User: How does a nanobody hold a surface that mixes greasy side chains with charged groups that prefer water? The target is N-acetylneuraminate anomerase from Pasteurellaceae.

Target sequence: MLFGNLDRDDYAVGLPSVFARLCGKLKSLDLVNLSLGWQDLEEGIRMNVMELESSPAEGKAAEIHRKMIDIHLLIQGEEMIEYGLISPDLSLYNEYNEADDYQISEVIEDKNQLFLTPNSFAIFMPYEPHKPVNSVNGNKKLKKIVVKVPLEAVI

Starting nanobody: QWQLVESGGGLVQAGGSLRLSCTASGFTFSDYATGWYRQTAGNEREWVAWISTFGSADYADSVKGRFTISRDNAKNTVYLQMNSLKPEDTAVYYCATLKIESYIKILYWGQGTPVTVSS

The predicted pose of the binder on its target:
Amino acid sequence: MLFGNLDRDDYAVGLPSVFARLCGKLKSLDLVNLSLGWQDLEEGIRMNVMELESSPAEGKAAEIHRKMIDIHLLIQGEEMIEYGLISPDLSLYNEYNEADDYQISEVIEDKNQLFLTPNSFAIFMPYEPHKPVNSVNGNKKLKKIVVKVPLEAVI
Amino acid sequence: QWQLVESGGGLVQAGGSLRLSCTASGFTFSDYATGWYRQTAGNEREWVAWISTFGSADYADSVKGRFTISRDNAKNTVYLQMNSLKPEDTAVYYCATLKIESYIKILYWGQGTPVTVSS
């Protein structure tokens, strides 16, 4: 898991080169005015631009991916993301959904929290559990992007 | 409002069998994947079995070959047939249904039905 903010001049220092390049592309966009939905960030790299309402973490499922790396970028609002770093006990997860590359659990082992402000980004590797779109100060509207990066692109 | 009600739990000897039922109301049951989780005291809920809207089933490794999930959409009911029960199968069993709302995944739960497997 990697965590930073595009407003720092040094946000790319220490990032793997693919993530530094993709974050640079994101920073160059008129993020507030991006249209909603799935679209290309570049050839082979898709992103989902969303407006959501945050909600309490209770009752929501955590998810892992097997094939794709997630880059979460908060554009507007506030968001808490629960996440885990240890290798997940897959006995806690349901069957893998191969079409959409996810499986879910009620539980994140050794749970951590990230608090995102505008232009904060979080990068989750395959098998890193995460539960996004959680309330910080009550349920609020937010705008965010999730970029899907194939693991093999980060060779 | 969505409701899930489990039944069929109880006390059984090791090597025995039980059949759990979960009856759904307040939504179109046939539109949603449904499954079973279980929980022992002091531990997290662990996944047991899942059945898709079209009847495709999958199981946790610890129960494969012993448990069978099935659904009857006409009765809004999912079943868990539990055979060759072991003391480690002792838990509260919960029925769950998955709703996906935009990007958010929500599990709806029943109240649970206790299962005790004596040695």

Reply: It has to cover nonpolar surface while leaving polar groups suitable partners. All structures and binding effects here are computed predictions, not experimental findings. Numbering is sequential along each chain, not by an antibody scheme. Each round is compared with the incumbent, the best design so far.

User: Is Y103D favourable or unfavourable for binding?

Reply: Unfavourable, by prediction, so the start remains the incumbent. Binder Tyr103, in CDR3, rests against target Met50, Leu52, His72, Pro132 and Val146. The aspartate variant has no reliable placement; a short acid probably suits this largely nonpolar patch poorly.

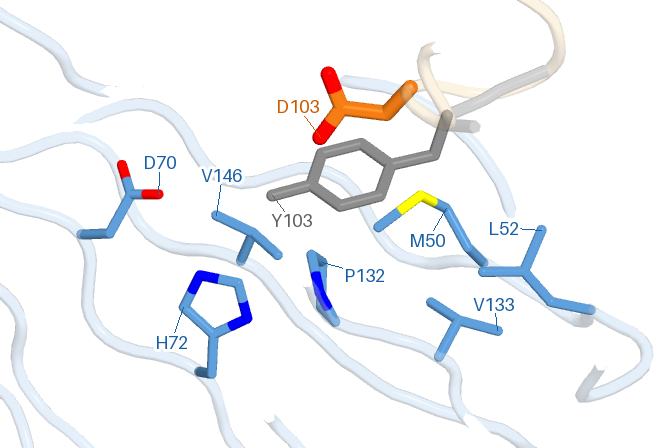
Y103D near target Met50, Leu52 and His72, with the old side chain gray, the new one orange and target residues blue. Throughout, dashed lines are the polar contacts of just the one model drawn; the description keeps to bonds found in a majority of the models.

User: Could D58Y boost affinity for the target?

Reply: Yes, predicted binding improves greatly, and D58Y is carried forward. Both residues at this CDR2 position touch target Glu95, but tyrosine plausibly offers broader packing without setting acid against acid. Elsewhere, binder Leu107 gains a backbone hydrogen bond to target Gly59, and binder Glu44 and Arg45 gain packing against target Leu92 and Glu106, respectively. Binder Tyr103 loses target His72.

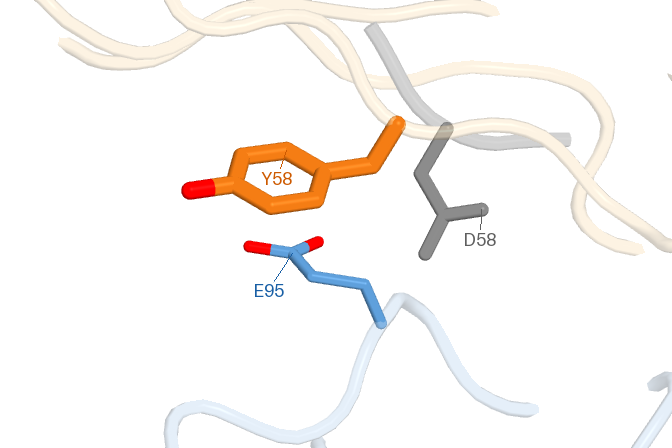
D58Y beside target Glu95.

User: What's F54D likely to do to binding?

Reply: Likely nothing, by prediction, so the incumbent stays. Neither phenylalanine nor aspartate at this CDR2 position keeps a lasting contact with the target, which may explain the tolerance.

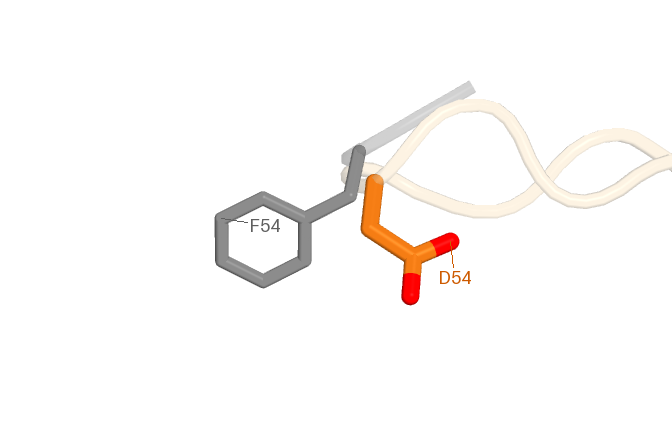
F54D, with no target residue close enough to draw.

User: Tighter or looser binding after Y103E?

Reply: Much looser, as modelled, and it is dropped. In the incumbent, binder Tyr103 meets target Met50, Leu52, Pro132, Val133 and Val146. The glutamate variant cannot be placed confidently, suggesting that a longer acid is also a poor substitute for the ring.

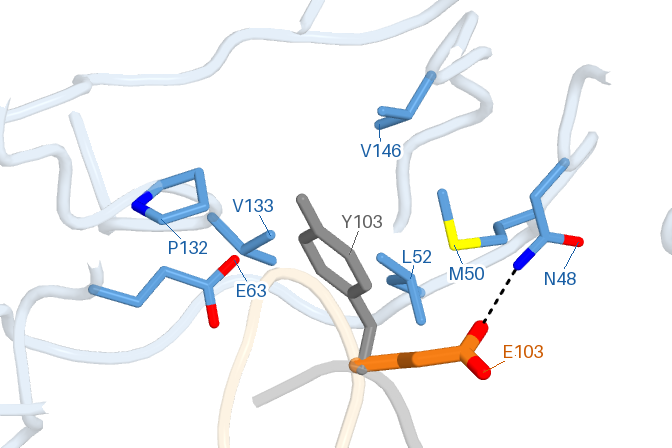
Y103E among target Met50, Leu52, Glu63 and Val146.

User: Could Y103N/I104W/L107N cost the binder some of its grip?

Reply: Yes, the predicted grip loosens sharply, and the incumbent stands. Besides removing the tyrosine, this enlarges binder Ile104, which touches target Lys60 and Val133, and puts an amide in place of binder Leu107, which touches target Ala61, Ile104 and Glu106. No dependable pose emerges, and the blame cannot be apportioned.

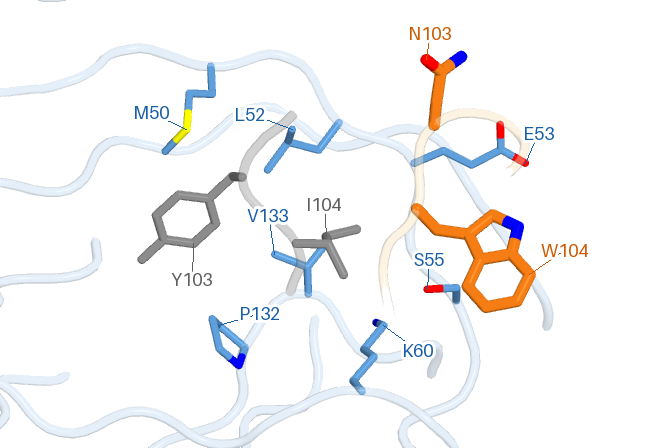
Y103N/I104W laid onto the earlier design's pose, near target Met50, Leu52, Lys60 and Val133.

User: State whether A33D is favourable or unfavourable.

Reply: Favourable in the prediction, so A33D joins D58Y in the incumbent. Neither residue at this CDR1 position steadily touches the target. Binder Trp50 gains contact with target Asn94, and binder Leu98 with target Tyr102, so the benefit may be indirect.

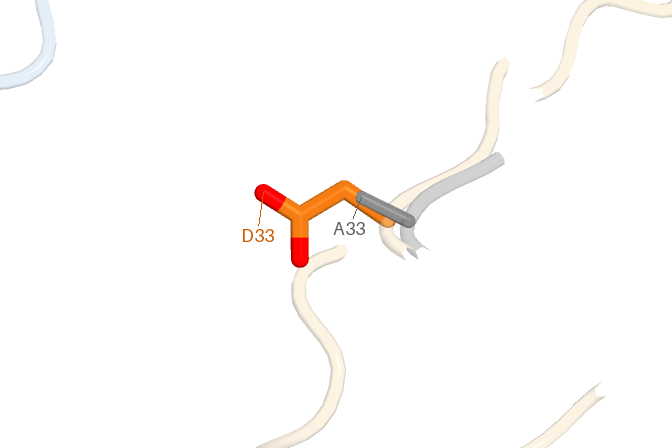
A33D, with no target residue within drawing range.

User: Could Y103E boost affinity on this new background?

Reply: No, predicted binding drops greatly, and tyrosine stays. The glutamate still reaches target Met50 and Val146 but loses Leu52, Pro132 and Val133, and it lies close to target Glu63 and Asp70. Lost packing and charge repulsion probably compound each other.

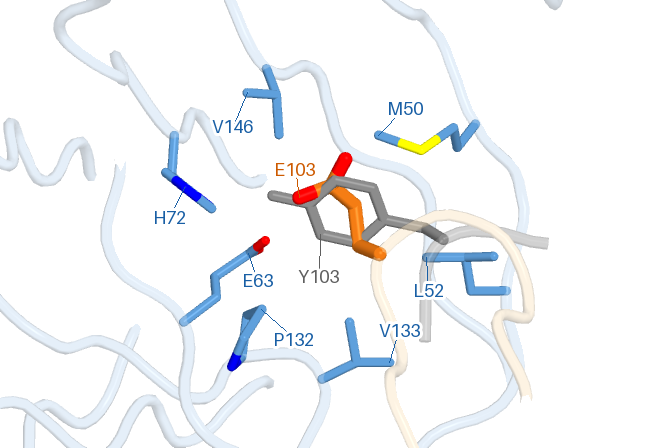
Y103E with target Met50, Glu63, His72 and Val146.

User: What's L107V likely to do to binding?

Reply: It is expected to diminish it severely, so leucine is kept. Binder Leu107, in CDR3, lies against target Ala61, Ile104 and Glu106 while its backbone bonds to Gly59. The variant has no trustworthy pose. Valine, shorter and branched nearer the backbone, may be unable to reproduce that fit.

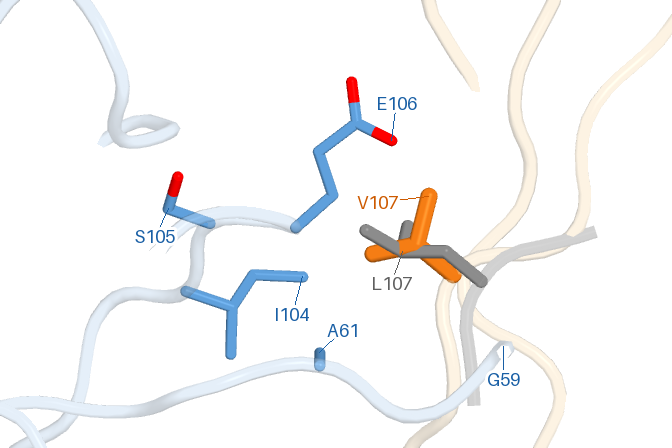
L107V laid onto the earlier design's pose, near target Gly59, Ala61, Ile104 and Glu106.

User: Tighter or looser after W50F/Y58D/K105A?

Reply: Far looser, by prediction, and none is kept. In the incumbent, binder Trp50 and Tyr58 touch target Asn94 and Glu95, respectively, and binder Lys105 forms a salt bridge with target Glu63. All three side chains shrink and the complex becomes uncertain, so this round singles out no cause.

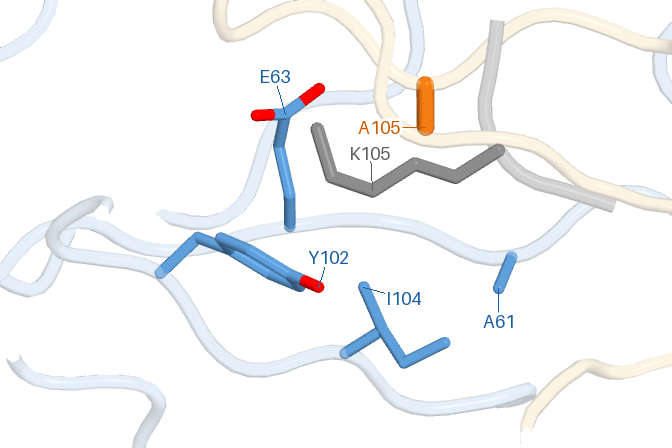
K105A near target Ala61, Glu63, Tyr102 and Ile104.

User: Could K105A alone cost the binder some grip?

Reply: Yes, the modelled grip loosens greatly, so lysine stays. Alanine preserves this CDR3 position's backbone hydrogen bond to target Ala61, but loses the Glu63 salt bridge and the packing against target Tyr102 and Ile104. Binder Tyr103 also slips from target Leu52 and Pro132, suggesting that lysine helps seat the loop.

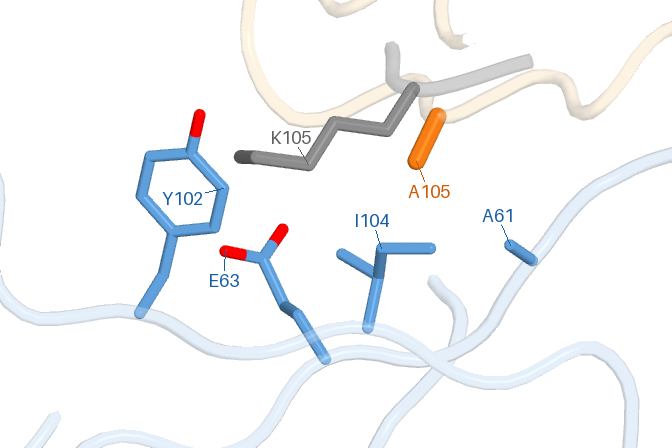
K105A beside target Ala61, Glu63, Tyr102 and Ile104.

User: Is W50L favourable or unfavourable?

Reply: Strongly unfavourable, as computed, and the incumbent holds. Binder Trp50, in CDR2, leans on target Asn94, whereas the leucine variant finds no convincing placement. The broad, flat indole may supply a shape that a smaller aliphatic group cannot.

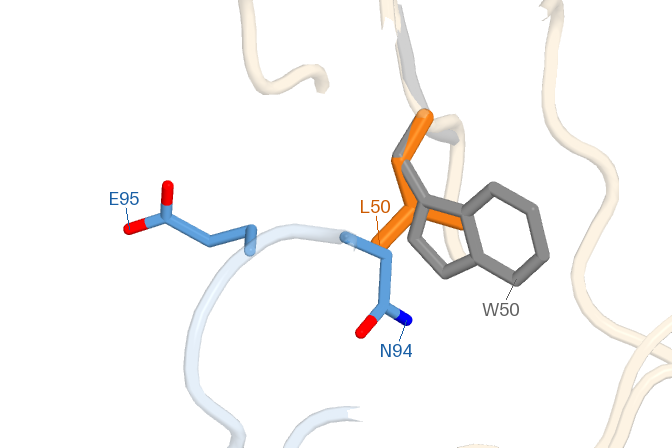
W50L laid onto the earlier design's pose, near target Asn94 and Glu95.

User: Could L98I boost affinity?

Reply: No, it is predicted to weaken binding and is set aside. Binder Leu98, in CDR3, touches target Tyr102 and Ile104, while isoleucine keeps only the latter. The two are isomers, so the position of the branch probably matters.

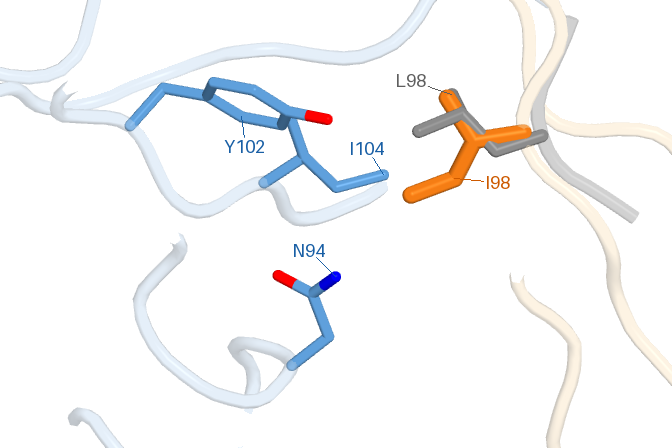
L98I near target Asn94, Tyr102 and Ile104.

User: What's F29I/F54D/I106T likely to do to binding?

Reply: Enhance it greatly, by prediction, and all three enter the incumbent. Binder positions 29, in CDR1, and 54 lack steady target contacts before and after. In CDR3, Thr106 only grazes target Gly59, Lys60 and Ala61, as isoleucine does. The contacts do not explain the gain, and although F54D alone looks neutral earlier, no single replacement can take the credit.

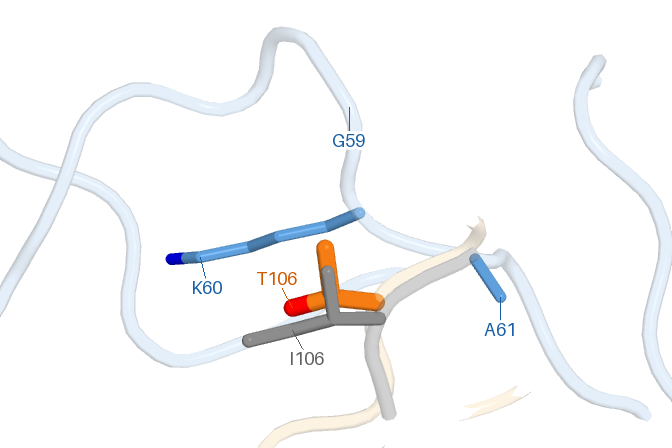
I106T beside target Gly59, Lys60 and Ala61.

User: Tighter or looser after L98Y/S102T/Y103I?

Reply: Looser in the prediction, leaving the incumbent unchanged. Binder Tyr98 gains a hydrogen bond to target Tyr102, and binder Thr102 settles against target Leu52. However, binder Ile103 lacks the tyrosine's contacts with target Pro132 and Val146, and binder Leu107 loses target Ile104. The losses may outweigh the gains, though the replacements are not separated.

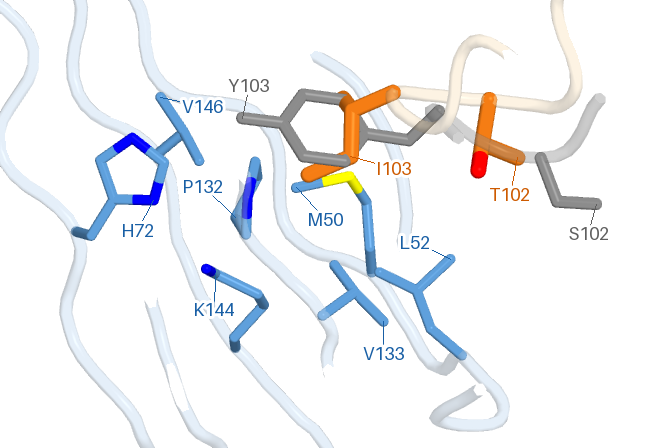
Y103I/S102T near target Met50, Leu52, Pro132 and Val146.

User: Could W50F/Y58D/Y103E cost the binder some grip?

Reply: Yes, a much looser grip is expected, and all are dropped. Binder Phe50 merely brushes target Asn94, binder Asp58 sits near target Glu95, and binder Glu103 approaches target Glu63 and Asp70 while giving up nonpolar contacts. Repulsion at two places and thinner packing could all contribute.

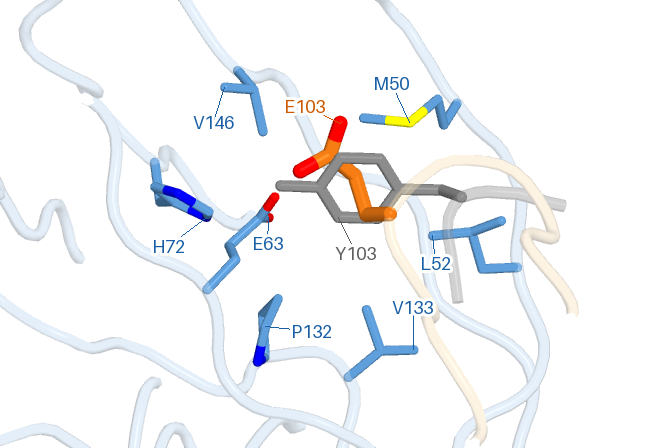
Y103E amid target Met50, Leu52, Glu63 and Val146.

User: State whether Y58R is favourable or unfavourable.

Reply: Unfavourable, as modelled, so tyrosine remains. Arginine also lies against target Glu95, but no salt bridge appears despite the opposite charges. Together with the aspartate result, this suggests that the ring's packing matters beyond simply removing an acid.

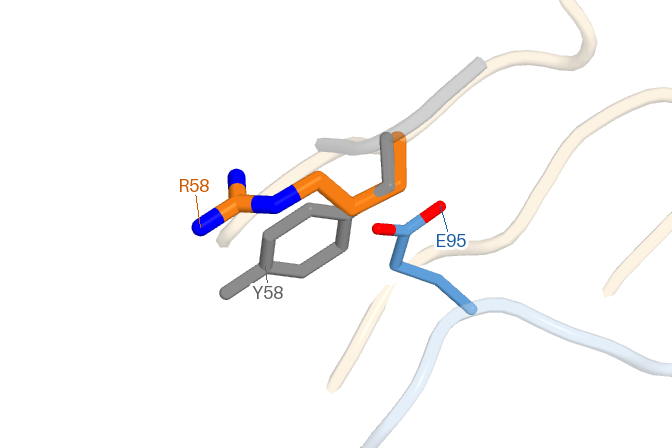
Y58R beside target Glu95.

User: Could L98V/K105I/L107S boost affinity?

Reply: No, predicted binding falls steeply, and the incumbent stays. These replacements shorten two binder leucines near target Ile104 and remove the charge that pairs with target Glu63. With no reliable model of the complex, their separate effects are unknown.

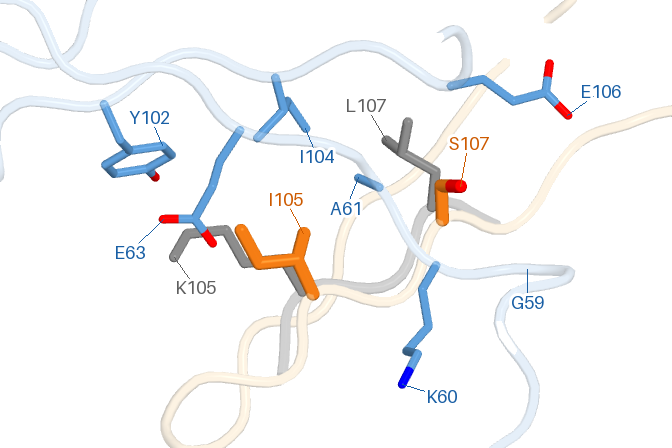
K105I/L107S near target Gly59, Ala61, Glu63 and Ile104.

User: What's K105N likely to do to binding?

Reply: It is expected to diminish it greatly, so lysine is retained. Asparagine keeps the backbone bond to target Ala61 and contact with target Ile104, but offers Glu63 a hydrogen bond in place of a salt bridge and loses target Tyr102. Binder Tyr103 also loses target Leu52, Pro132 and Val133. As with alanine, both charge and reach seem to be missed.

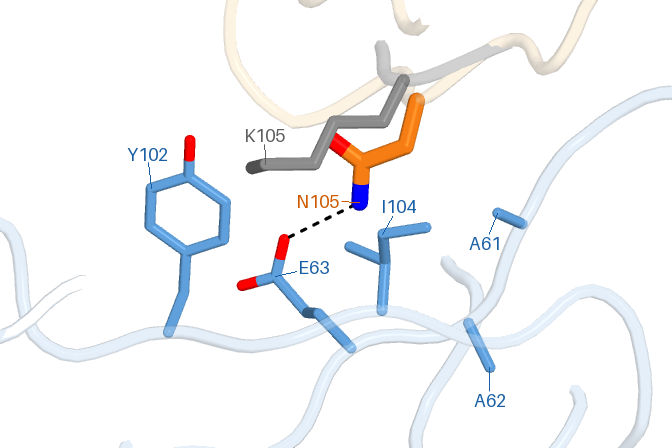
K105N with target Ala61, Glu63, Tyr102 and Ile104.

User: Which design comes out best overall?

Reply: The one carrying F29I/A33D/F54D/D58Y/I106T, which is predicted to bind far better than the start and has a confidently modelled interface.

Its sequence: QWQLVESGGGLVQAGGSLRLSCTASGFTISDYDTGWYRQTAGNEREWVAWISTDGSAYYADSVKGRFTISRDNAKNTVYLQMNSLKPEDTAVYYCATLKIESYIKTLYWGQGTPVTVSS

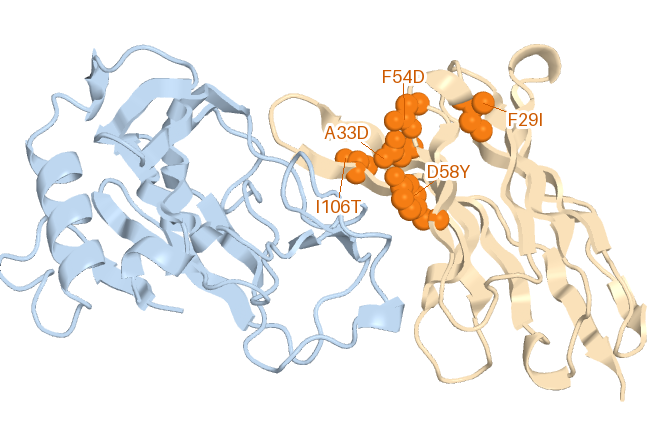
The whole final complex, with the target pale blue, the binder pale orange and side chains that differ from the start as orange spheres.

User: What does this target want from a binder?

Reply: In CDR3, the predictions favour aromatic Tyr103 on the target's Met50, Leu52, Pro132, Val133 and Val146 patch, and long, positive Lys105 paired with target Glu63. They prefer leucine at binder positions 98 and 107, near target Ile104. Backbone hydrogen bonds from binder Lys105 and Leu107 tie the loop to target Ala61 and Gly59.

In CDR2, they favour large aromatics, Trp50 and Tyr58, against target Asn94 and Glu95. The binder's framework adds contacts through Glu44, Arg45, Trp47 and Trp109, including a salt bridge from Arg45 to target Glu106, although no round varies these. A33D and the combined F29I/F54D/I106T are also favoured, for reasons direct contacts leave unclear.

The predictions argue against acids at binder positions 58 and 103, which face target acids, and against short, neutral residues at 105. They also discourage treating hydrophobic side chains as interchangeable, since W50L, L98I and L107V each weaken modelled binding.